Scientist: What is the target, and where does the binder sit?

Colleague: It is a MafI family immunity protein from Actinomycetes, or possibly one domain of it. The site is mostly helical, with many acidic side chains among hydrophobic patches. Every structure and binding change here is computed by a prediction model rather than measured.

Scientist: The target sequence is: MDAVEYTAEIKELLEESLISTPSVAVDVRDLLVAGEFSLAFDTMCSWIYEDELPISSDFYERLVRLSEDLGSHDLITLMHELVTG

The starting binder, a nanobody numbered sequentially along its chain, is: QVQLQESGGGLVQPGGSLRLSCAASGRTIRYMPLGWFRQAPGKGREFVASIDWYDGSTDYTDSVKGRFTISRDNAKNTMYLQMNNLKPEDTATYYCARVTPTLRGITEDRAHHWGQGTQVTVSS

Structure prediction before any mutation:
């Protein structure tokens, strides 16, 4: 996956997420513009996990795919608890 | 929900030391970037120090560099601020909070789940 693909995928996930804090969304987007894809991913996922925001199984599978390139495997594994049907 | 509670404040003479604690409950801090802020009477809350969870990176406001050390102990679910060589201008209420990594500077609008605060007074 290249820089354009990381940016597009993380932006889609951010928009689909239940993150409602505007400064978090701004900060994640700034990190993507700066090319900090792992930190942007970590910031989004950390916020979702610690606020216990529900996610769909499709959302979760997309996080797993991104983690193969971007890391944070332990966090992503824990986020499975947030999946709702 | 994470709940944060500060402790360890007190009255200390200039040149003295204090260690503040920020105990977390409800959630682990293992995946949570955290920071300290302070508020002097009649002023806004200003950033003091932060520590992220990803690689343990720290950041400090210039006026405390070399004197204050932020740390975390995930096993105790607690963050610390070691304050050495305290000065009267360090007098403030100190708050811990969850923070977000940012390229825009860490201000109070990027801090969440604030604790109740602990008073630090540096006076002769």
């Amino acid at each position: 996956m290249d820089a354009v693909e990381y940016t597009a995928e993380i932006k889609e996930l951010l928009e689909e997420s239940l993150i409602s804090t505007p400064s978090v969304a701004v900060d994640v987007r700034d990190l993507l513009v700066a090319g900090e894809f792992s930190l942007a991913f970590d910031t989004m996922c950390s916020w979702i996990y610690e606020d216990e925001l529900p996610i769909s199984s499709d959302f979760y599978e997309r996080l797993v795919r991104l983690s193969e390139d971007l890391g944070s495997h332990d966090l992503i594994t824990l986020m499975h608890e947030l999946v709702t049907g | 929900q994470v709940q944060l509670q500060e402790s360890g404040g007190g009255l200390v003479q200039p040149g003295g030391s204090l260690r503040l604690s920020c105990a977390a409950s409800g959630r682990t801090i293992r995946y949570m970037p955290l920071g300290w802020f302070r508020q002097a009477p009649g002023k806004g809350r200003e950033f003091v120090a932060s520590i992220d969870w990803y690689d343990g990176s720290t950041d400090y406001t210039d006026s405390v560099k070399g004197r204050f050390t932020i740390s975390r102990d995930n096993a105790k679910n607690t963050m610390y601020l070691q304050m050495n060589n305290l000065k009267p201008e360090d007098t403030a209420t100190y708050y811990c909070a969850r923070v977000t990594p940012t390229l825009r500077g860490i201000t109070e609008d990027r801090a969440h789940h604030w604790g109740q605060g602990t008073q630090v007074t540096v006076s002769s």

One variant combines W53L, T100K, L103R and R110Y. Binder W53 in CDR2 touches target D42, S46 and L75. In CDR3, T100 touches D27, L103 touches D30 and L31, and R110 forms a salt bridge with D27. Would this become a poorer binder?

Colleague: Yes, a far poorer one, with no reliable pose predicted. Losing a large ring and a charge pair could both matter. The starting design remains our reference, the best so far, on which each variant is built.

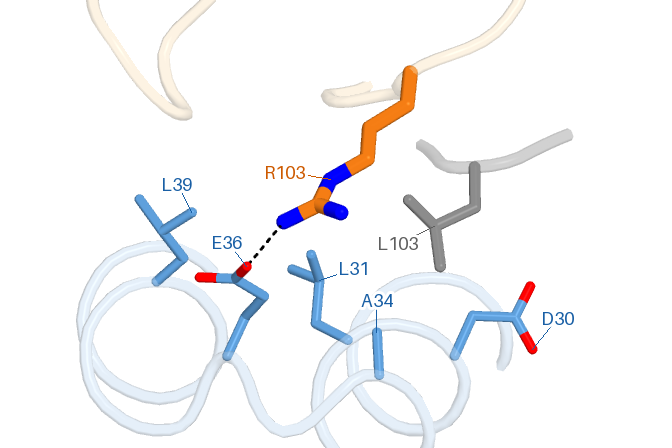
L103R near target D30, L31 and A34, with the old side chain gray, the new one orange and target residues blue. Each close-up shows one of several predicted models, with close polar atoms joined by dashes; a bond that most other predictions lack is treated as absent in the text.

Scientist: Binder Y54 in CDR2 rests against target D42. Is Y54F harmful or helpful?

Colleague: Neither; it is predicted to be roughly neutral and is not kept. Phenylalanine still meets D42, so the hydroxyl seems dispensable.

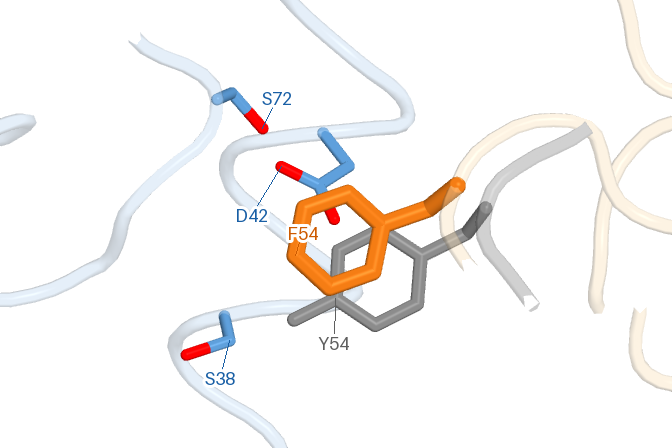
Y54F beside target S38, D42 and S72.

Scientist: Binder M32 in CDR1 touches target E50, while R98 in CDR3 lies against W47, hydrogen-bonds to its backbone and pairs with D51. What do M32D and R98G do to the complex?

Colleague: They weaken it greatly in the prediction, leaving its arrangement uncertain. Aspartate may repel E50, and glycine cannot replace arginine's charge or bulk.

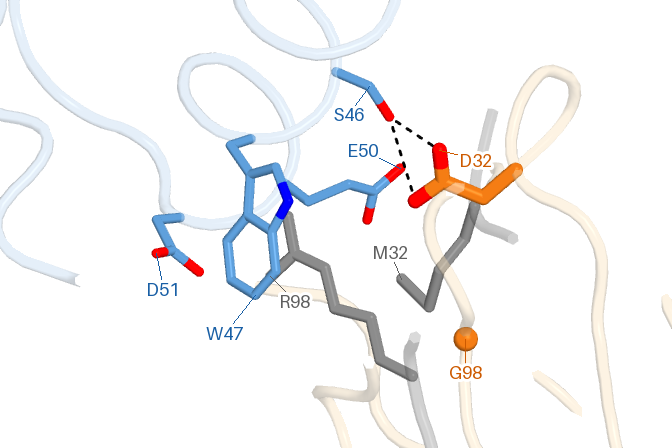
M32D and R98G near target W47, E50 and D51.

Scientist: Binder R27 in CDR1 pairs with target E50 and E52 and hydrogen-bonds to Y49's backbone. R104 in CDR3 touches V26 and pairs with D30. Would R27G with R104I make the binder better?

Colleague: Probably not; it looks far worse, and the model cannot place it confidently. Removing positive charges that face acidic residues is a plausible cause, though their shares are unknown.

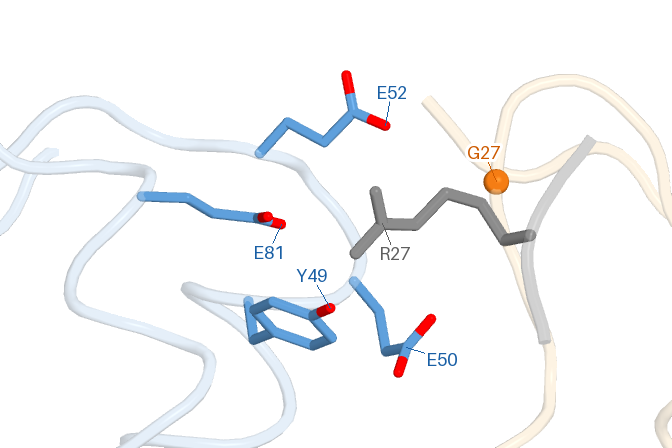
R27G near target Y49, E50 and E52.

Scientist: Binder T100 touches target D27, and its neighbour P101 touches L39. Suppose T100V and P101L were present. Would binding suffer?

Colleague: Yes, it is predicted to. Valine adds contact with V24 and W47 and leucine still meets L39, but binder L103 loses D30 and R104 loses V26. Threonine's hydroxyl or proline's rigidity may help set the loop's shape.

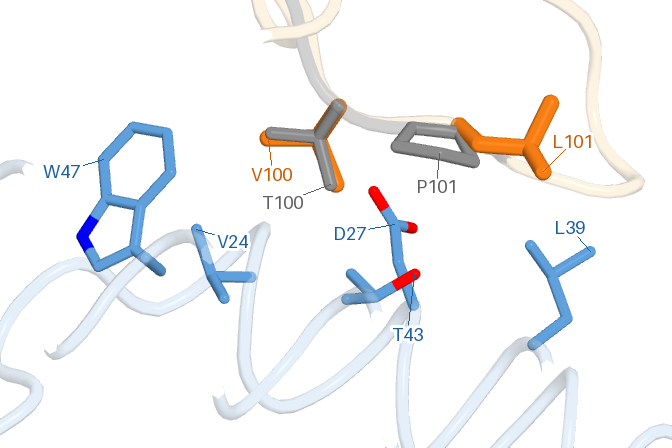
T100V and P101L among target V24, D27, L39 and W47.

Scientist: Binder T28 in CDR1 only grazes target E50, and Y54 rests against D42. Are T28D and Y54R together harmful or helpful?

Colleague: Helpful, by the prediction, and this becomes the reference. R54 forms a salt bridge with D42 and reaches L39, while D28 still just brushes E50. Some CDR3 contacts lapse, including T102's hydrogen bond to target D27. The new charge pair is the likelier benefit, but neither mutation appears alone.

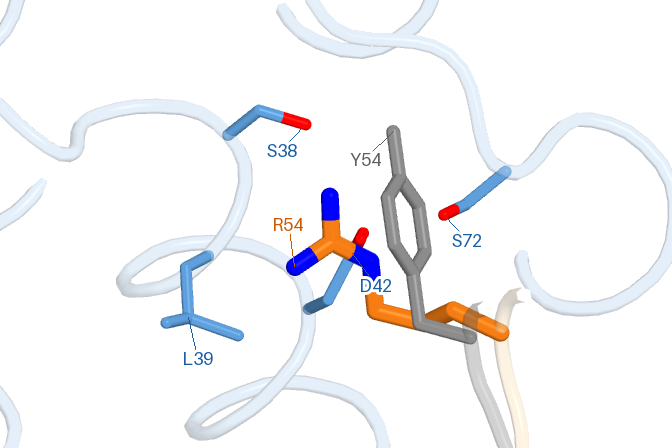
Y54R beside target L39 and D42.

Scientist: Binder R27 still holds target E50, E52 and the Y49 backbone. What does R27W do to the strength of the complex?

Colleague: It weakens the modelled complex. Tryptophan lies against E50, but the salt bridges and the bond to Y49 disappear, and gains elsewhere do not compensate. This acidic corner seems to prefer charge over bulk.

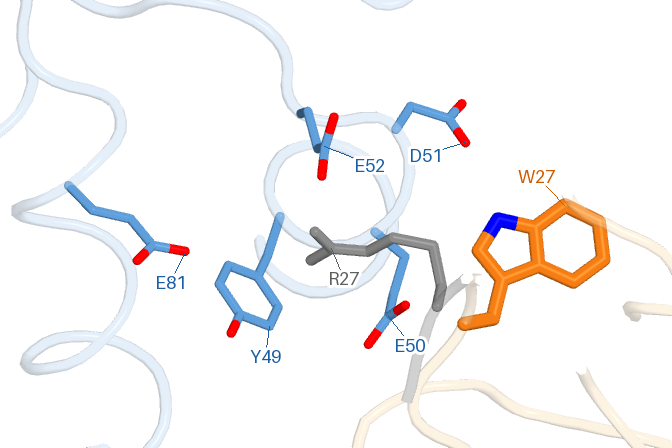
R27W near target Y49, E50 and E52.

Scientist: Binder D109 in CDR3 hardly reaches target S23. Would D109E make the binder better?

Colleague: Probably not; predicted binding looks unchanged, so D109 stays. Glutamate is just as peripheral and carries the same charge, which may explain why it matters little.

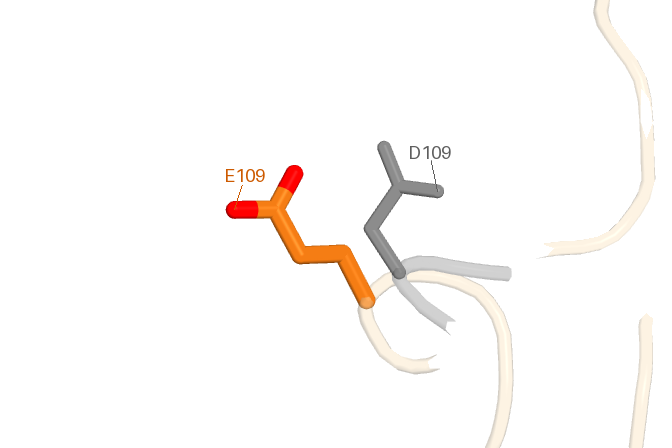
D109E, with no target residue close enough to be drawn.

Scientist: In the reference, binder R98 lies against target W47 and pairs with D51. Suppose R98F were present. Would this be a poorer binder?

Colleague: Yes, the model expects a poorer one. The ring touches S46, W47 and E50 but cannot pair with D51, and binder Y31 loses its contacts with S46, Y49 and L75. Aromatic packing apparently cannot substitute for arginine here.

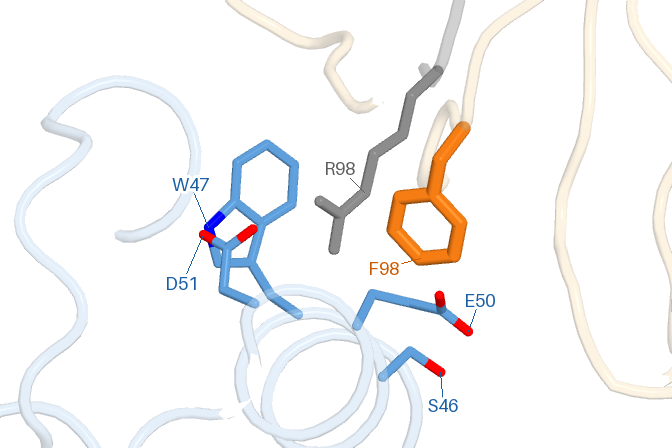
R98F among target S46, W47, E50 and D51.

Scientist: Binder Y31 in CDR1 nestles against target Y49, L75 and L78, its backbone hydrogen-bonded to S46. Is Y31H harmful or helpful alongside R98V, at the W47 and D51 contact?

Colleague: Very harmful in the prediction, with no dependable pose. Histidine is smaller and more polar for that hydrophobic patch, and valine cannot pair with D51. Either could contribute.

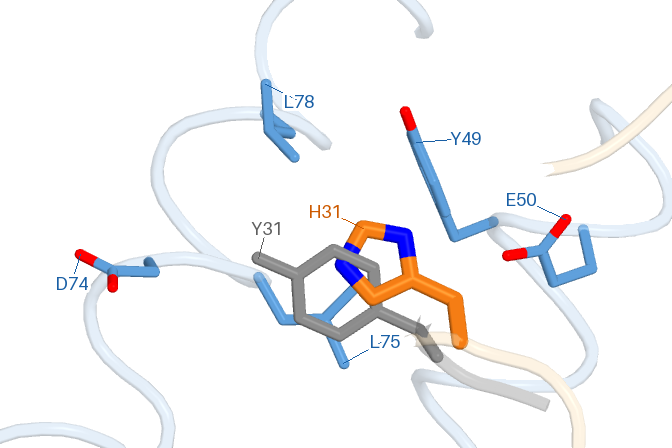
Y31H laid onto the reference's pose, near target Y49, L75 and L78.

Scientist: Binder L103 now touches target L31, and D109 skims S23. What do L103F and D109G do to the complex?

Colleague: They are predicted to weaken it. F103 meets A34 instead of L31, G109 makes no lasting contact, and binder R104 loses its salt bridge with D30. A bulkier ring or a more flexible backbone may shift CDR3.

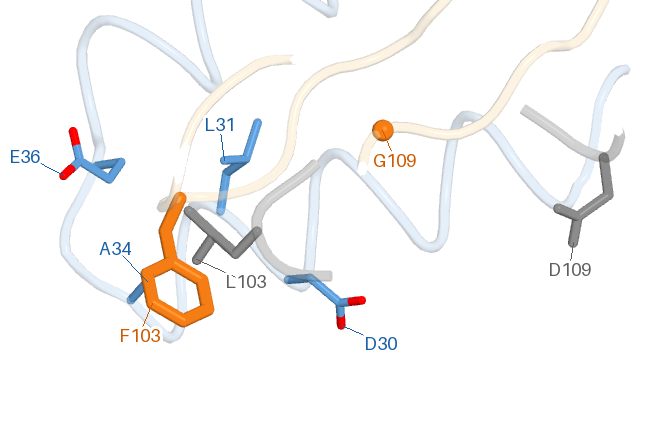
L103F and D109G, with target D30, L31 and A34.

Scientist: Would D28H, at the fringe of target E50, make the binder better together with R98M, at the W47 and D51 contact?

Colleague: Probably not; the prediction looks worse. H28 remains marginal, while M98 touches S46 and E50 instead of W47 and D51. Methionine is long but uncharged, so the lost salt bridge is a reasonable suspect.

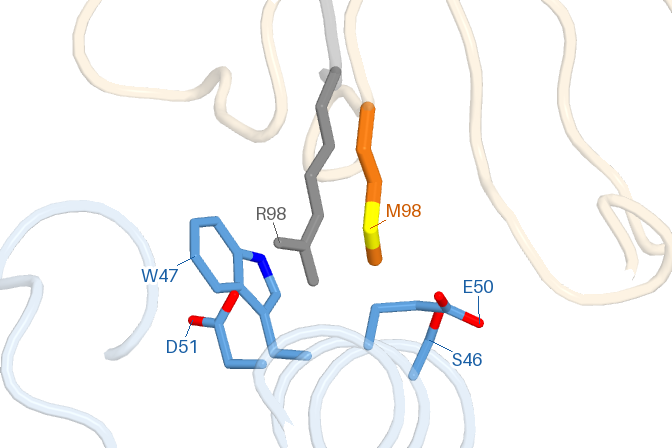
R98M near target S46, W47, E50 and D51.

Scientist: Binder R27 pairs with target E50 and E52, R54 with D42 and R98 with D51, while L103 touches L31. Suppose R27P, R54G, R98K and L103F were present. Would binding be poorer?

Colleague: Yes, far poorer in the model, which finds no convincing pose. Proline and glycine remove charged partners from separate acidic patches, probably at a cost, but no single mutation can be blamed.

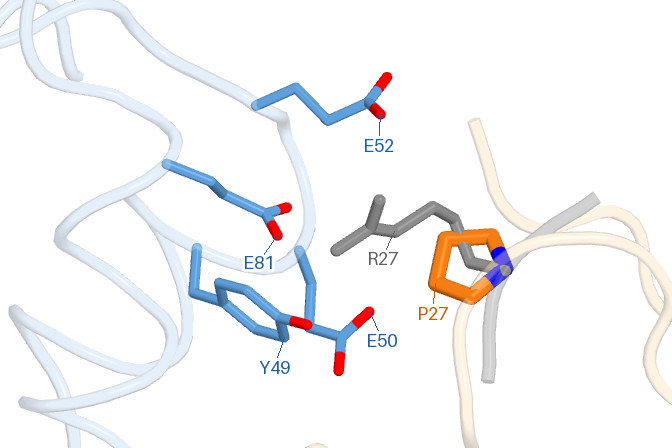
R27P laid onto the reference's pose, near target Y49, E50 and E52.

Scientist: Binder R98 pairs with target D51, and R110 with D27. Are R98K and R110K together harmful or helpful?

Colleague: Harmful, according to the prediction. The lysines keep those salt bridges, and K98 still touches W47, so the contacts don't explain the decline. Arginine's broad, flat tip may fit better at one position or both.

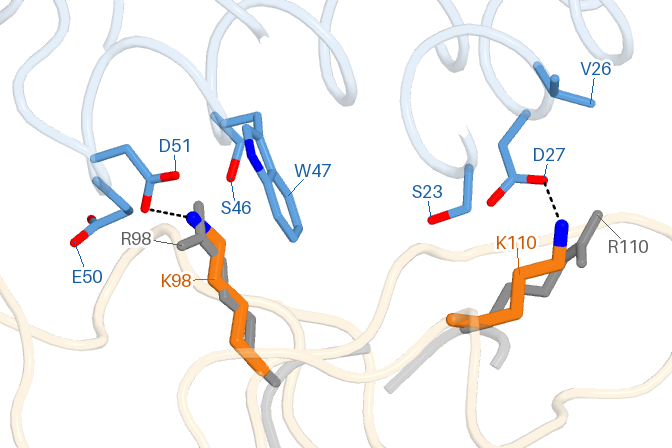
R98K and R110K with target D27, W47 and D51.

Scientist: What does Y31F, against target Y49, L75 and L78, do to the complex when combined with R98W, at W47 and D51?

Colleague: The pair weakens predicted binding. F31 keeps the leucines and trades Y49 for D74. W98 hydrogen-bonds to S46 and touches W47 but gives up D51. Binder R27 also loses its salt bridge with E50, and W53 loses S46 and L75, suggesting that the disturbance spreads.

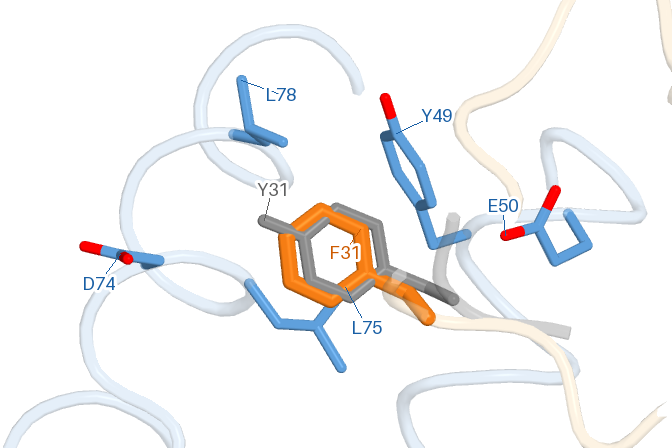
Y31F near target Y49, D74, L75 and L78.

Scientist: Would Y31T, at that same patch of target Y49, L75 and L78, make the binder better?

Colleague: Probably not; it is predicted to be worse. Threonine keeps Y49, L75 and the backbone bond to S46, and adds a hydrogen bond to E50. However, it misses L78, and binder W53 loses L75. The patch seems to need a larger side chain.

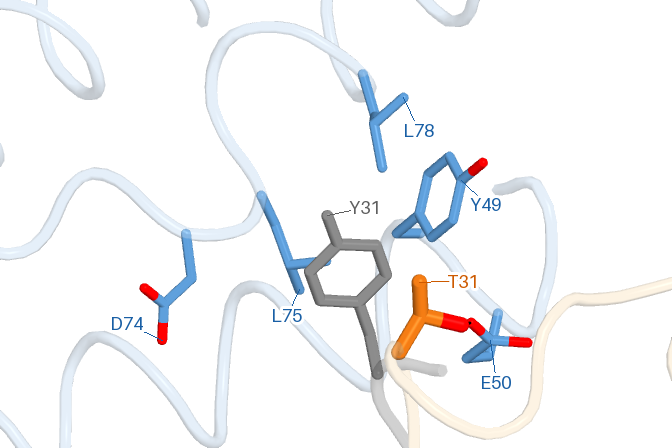
Y31T near target Y49, E50, L75 and L78.

Scientist: Suppose Y31F alone were present, replacing the tyrosine against target Y49, L75 and L78. Would this become a poorer binder?

Colleague: No, a better one by the prediction, and it becomes the reference. F31 keeps those contacts and adds D74, although the backbone bond to S46 goes. Binder T102 regains its hydrogen bond to D27. A ring without the hydroxyl may suit the leucines better. This also points to R98W as the liability when the two are combined.

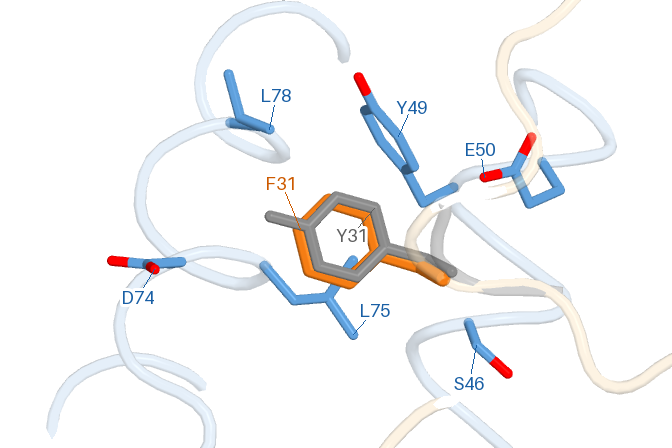
Y31F among target Y49, D74, L75 and L78.

Scientist: Binder P33 in CDR1 grazes target S46, L103 touches D30 and L31, R104 touches V26 and pairs with D30, and R110 pairs with D27. Are P33T, L103V, R104K and R110H together harmful or helpful?

Colleague: Helpful, the model predicts, so all are carried forward. T33 makes no persistent contact, V103 meets A34, K104 keeps the D30 salt bridge, and H110 only brushes D27. Binder R98 gains a hydrogen bond to S46's backbone and H113 reaches W47, while T102 loses its bond to D27. The loops may settle better around W47, but the contacts single out no mutation.

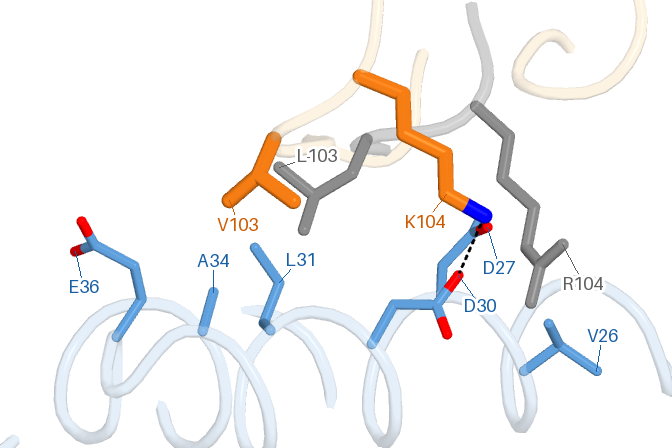
L103V and R104K near target D30, L31 and A34.

Scientist: Which design is best overall?

Colleague: That one, carrying T28D, Y31F, P33T, Y54R, L103V, R104K and R110H. It is predicted to bind far better than the start, with a confidently modelled interface.

Its sequence is: QVQLQESGGGLVQPGGSLRLSCAASGRDIRFMTLGWFRQAPGKGREFVASIDWRDGSTDYTDSVKGRFTISRDNAKNTMYLQMNNLKPEDTATYYCARVTPTVKGITEDHAHHWGQGTQVTVSS

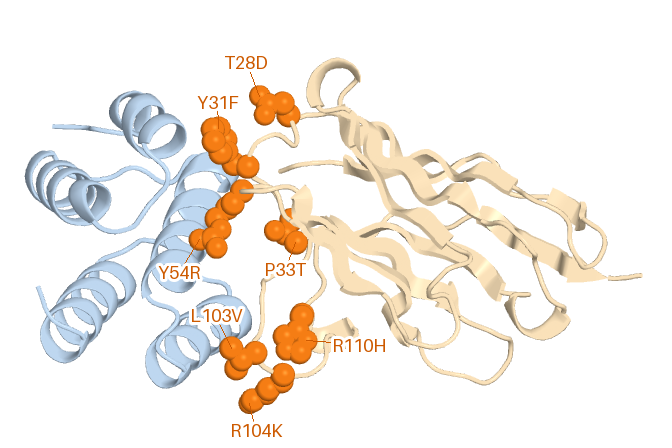
The final complex, with the target pale blue, the binder pale orange and side chains that differ from the start as orange spheres.

Scientist: What does this target want from a binder?

Colleague: The predictions favor positive charges facing its acidic residues: binder R27 at target E50 and E52, R98 at D51 beside W47, R54 at D42, and lysine or arginine at 104 facing D30. The evidence is clearest for R27 and R98, where a lone aromatic replacement does worse. The salt bridge from binder 110 appears dispensable, at least alongside the accompanying mutations.

They also favor a large nonpolar ring at binder 31, with phenylalanine the best tried against target Y49, L75 and L78. The best design retains W53 beside L75, T100 at D27 and P101 at L39, and has a compact hydrophobic residue at 103, though these choices are never tested singly.

They argue against removing the charge at binder 27 or 98, shrinking residue 31, or replacing T100 and P101 together with valine and leucine. Extra contacts are not enough in these models when they cost a well-placed charge pair or disturb neighbouring residues.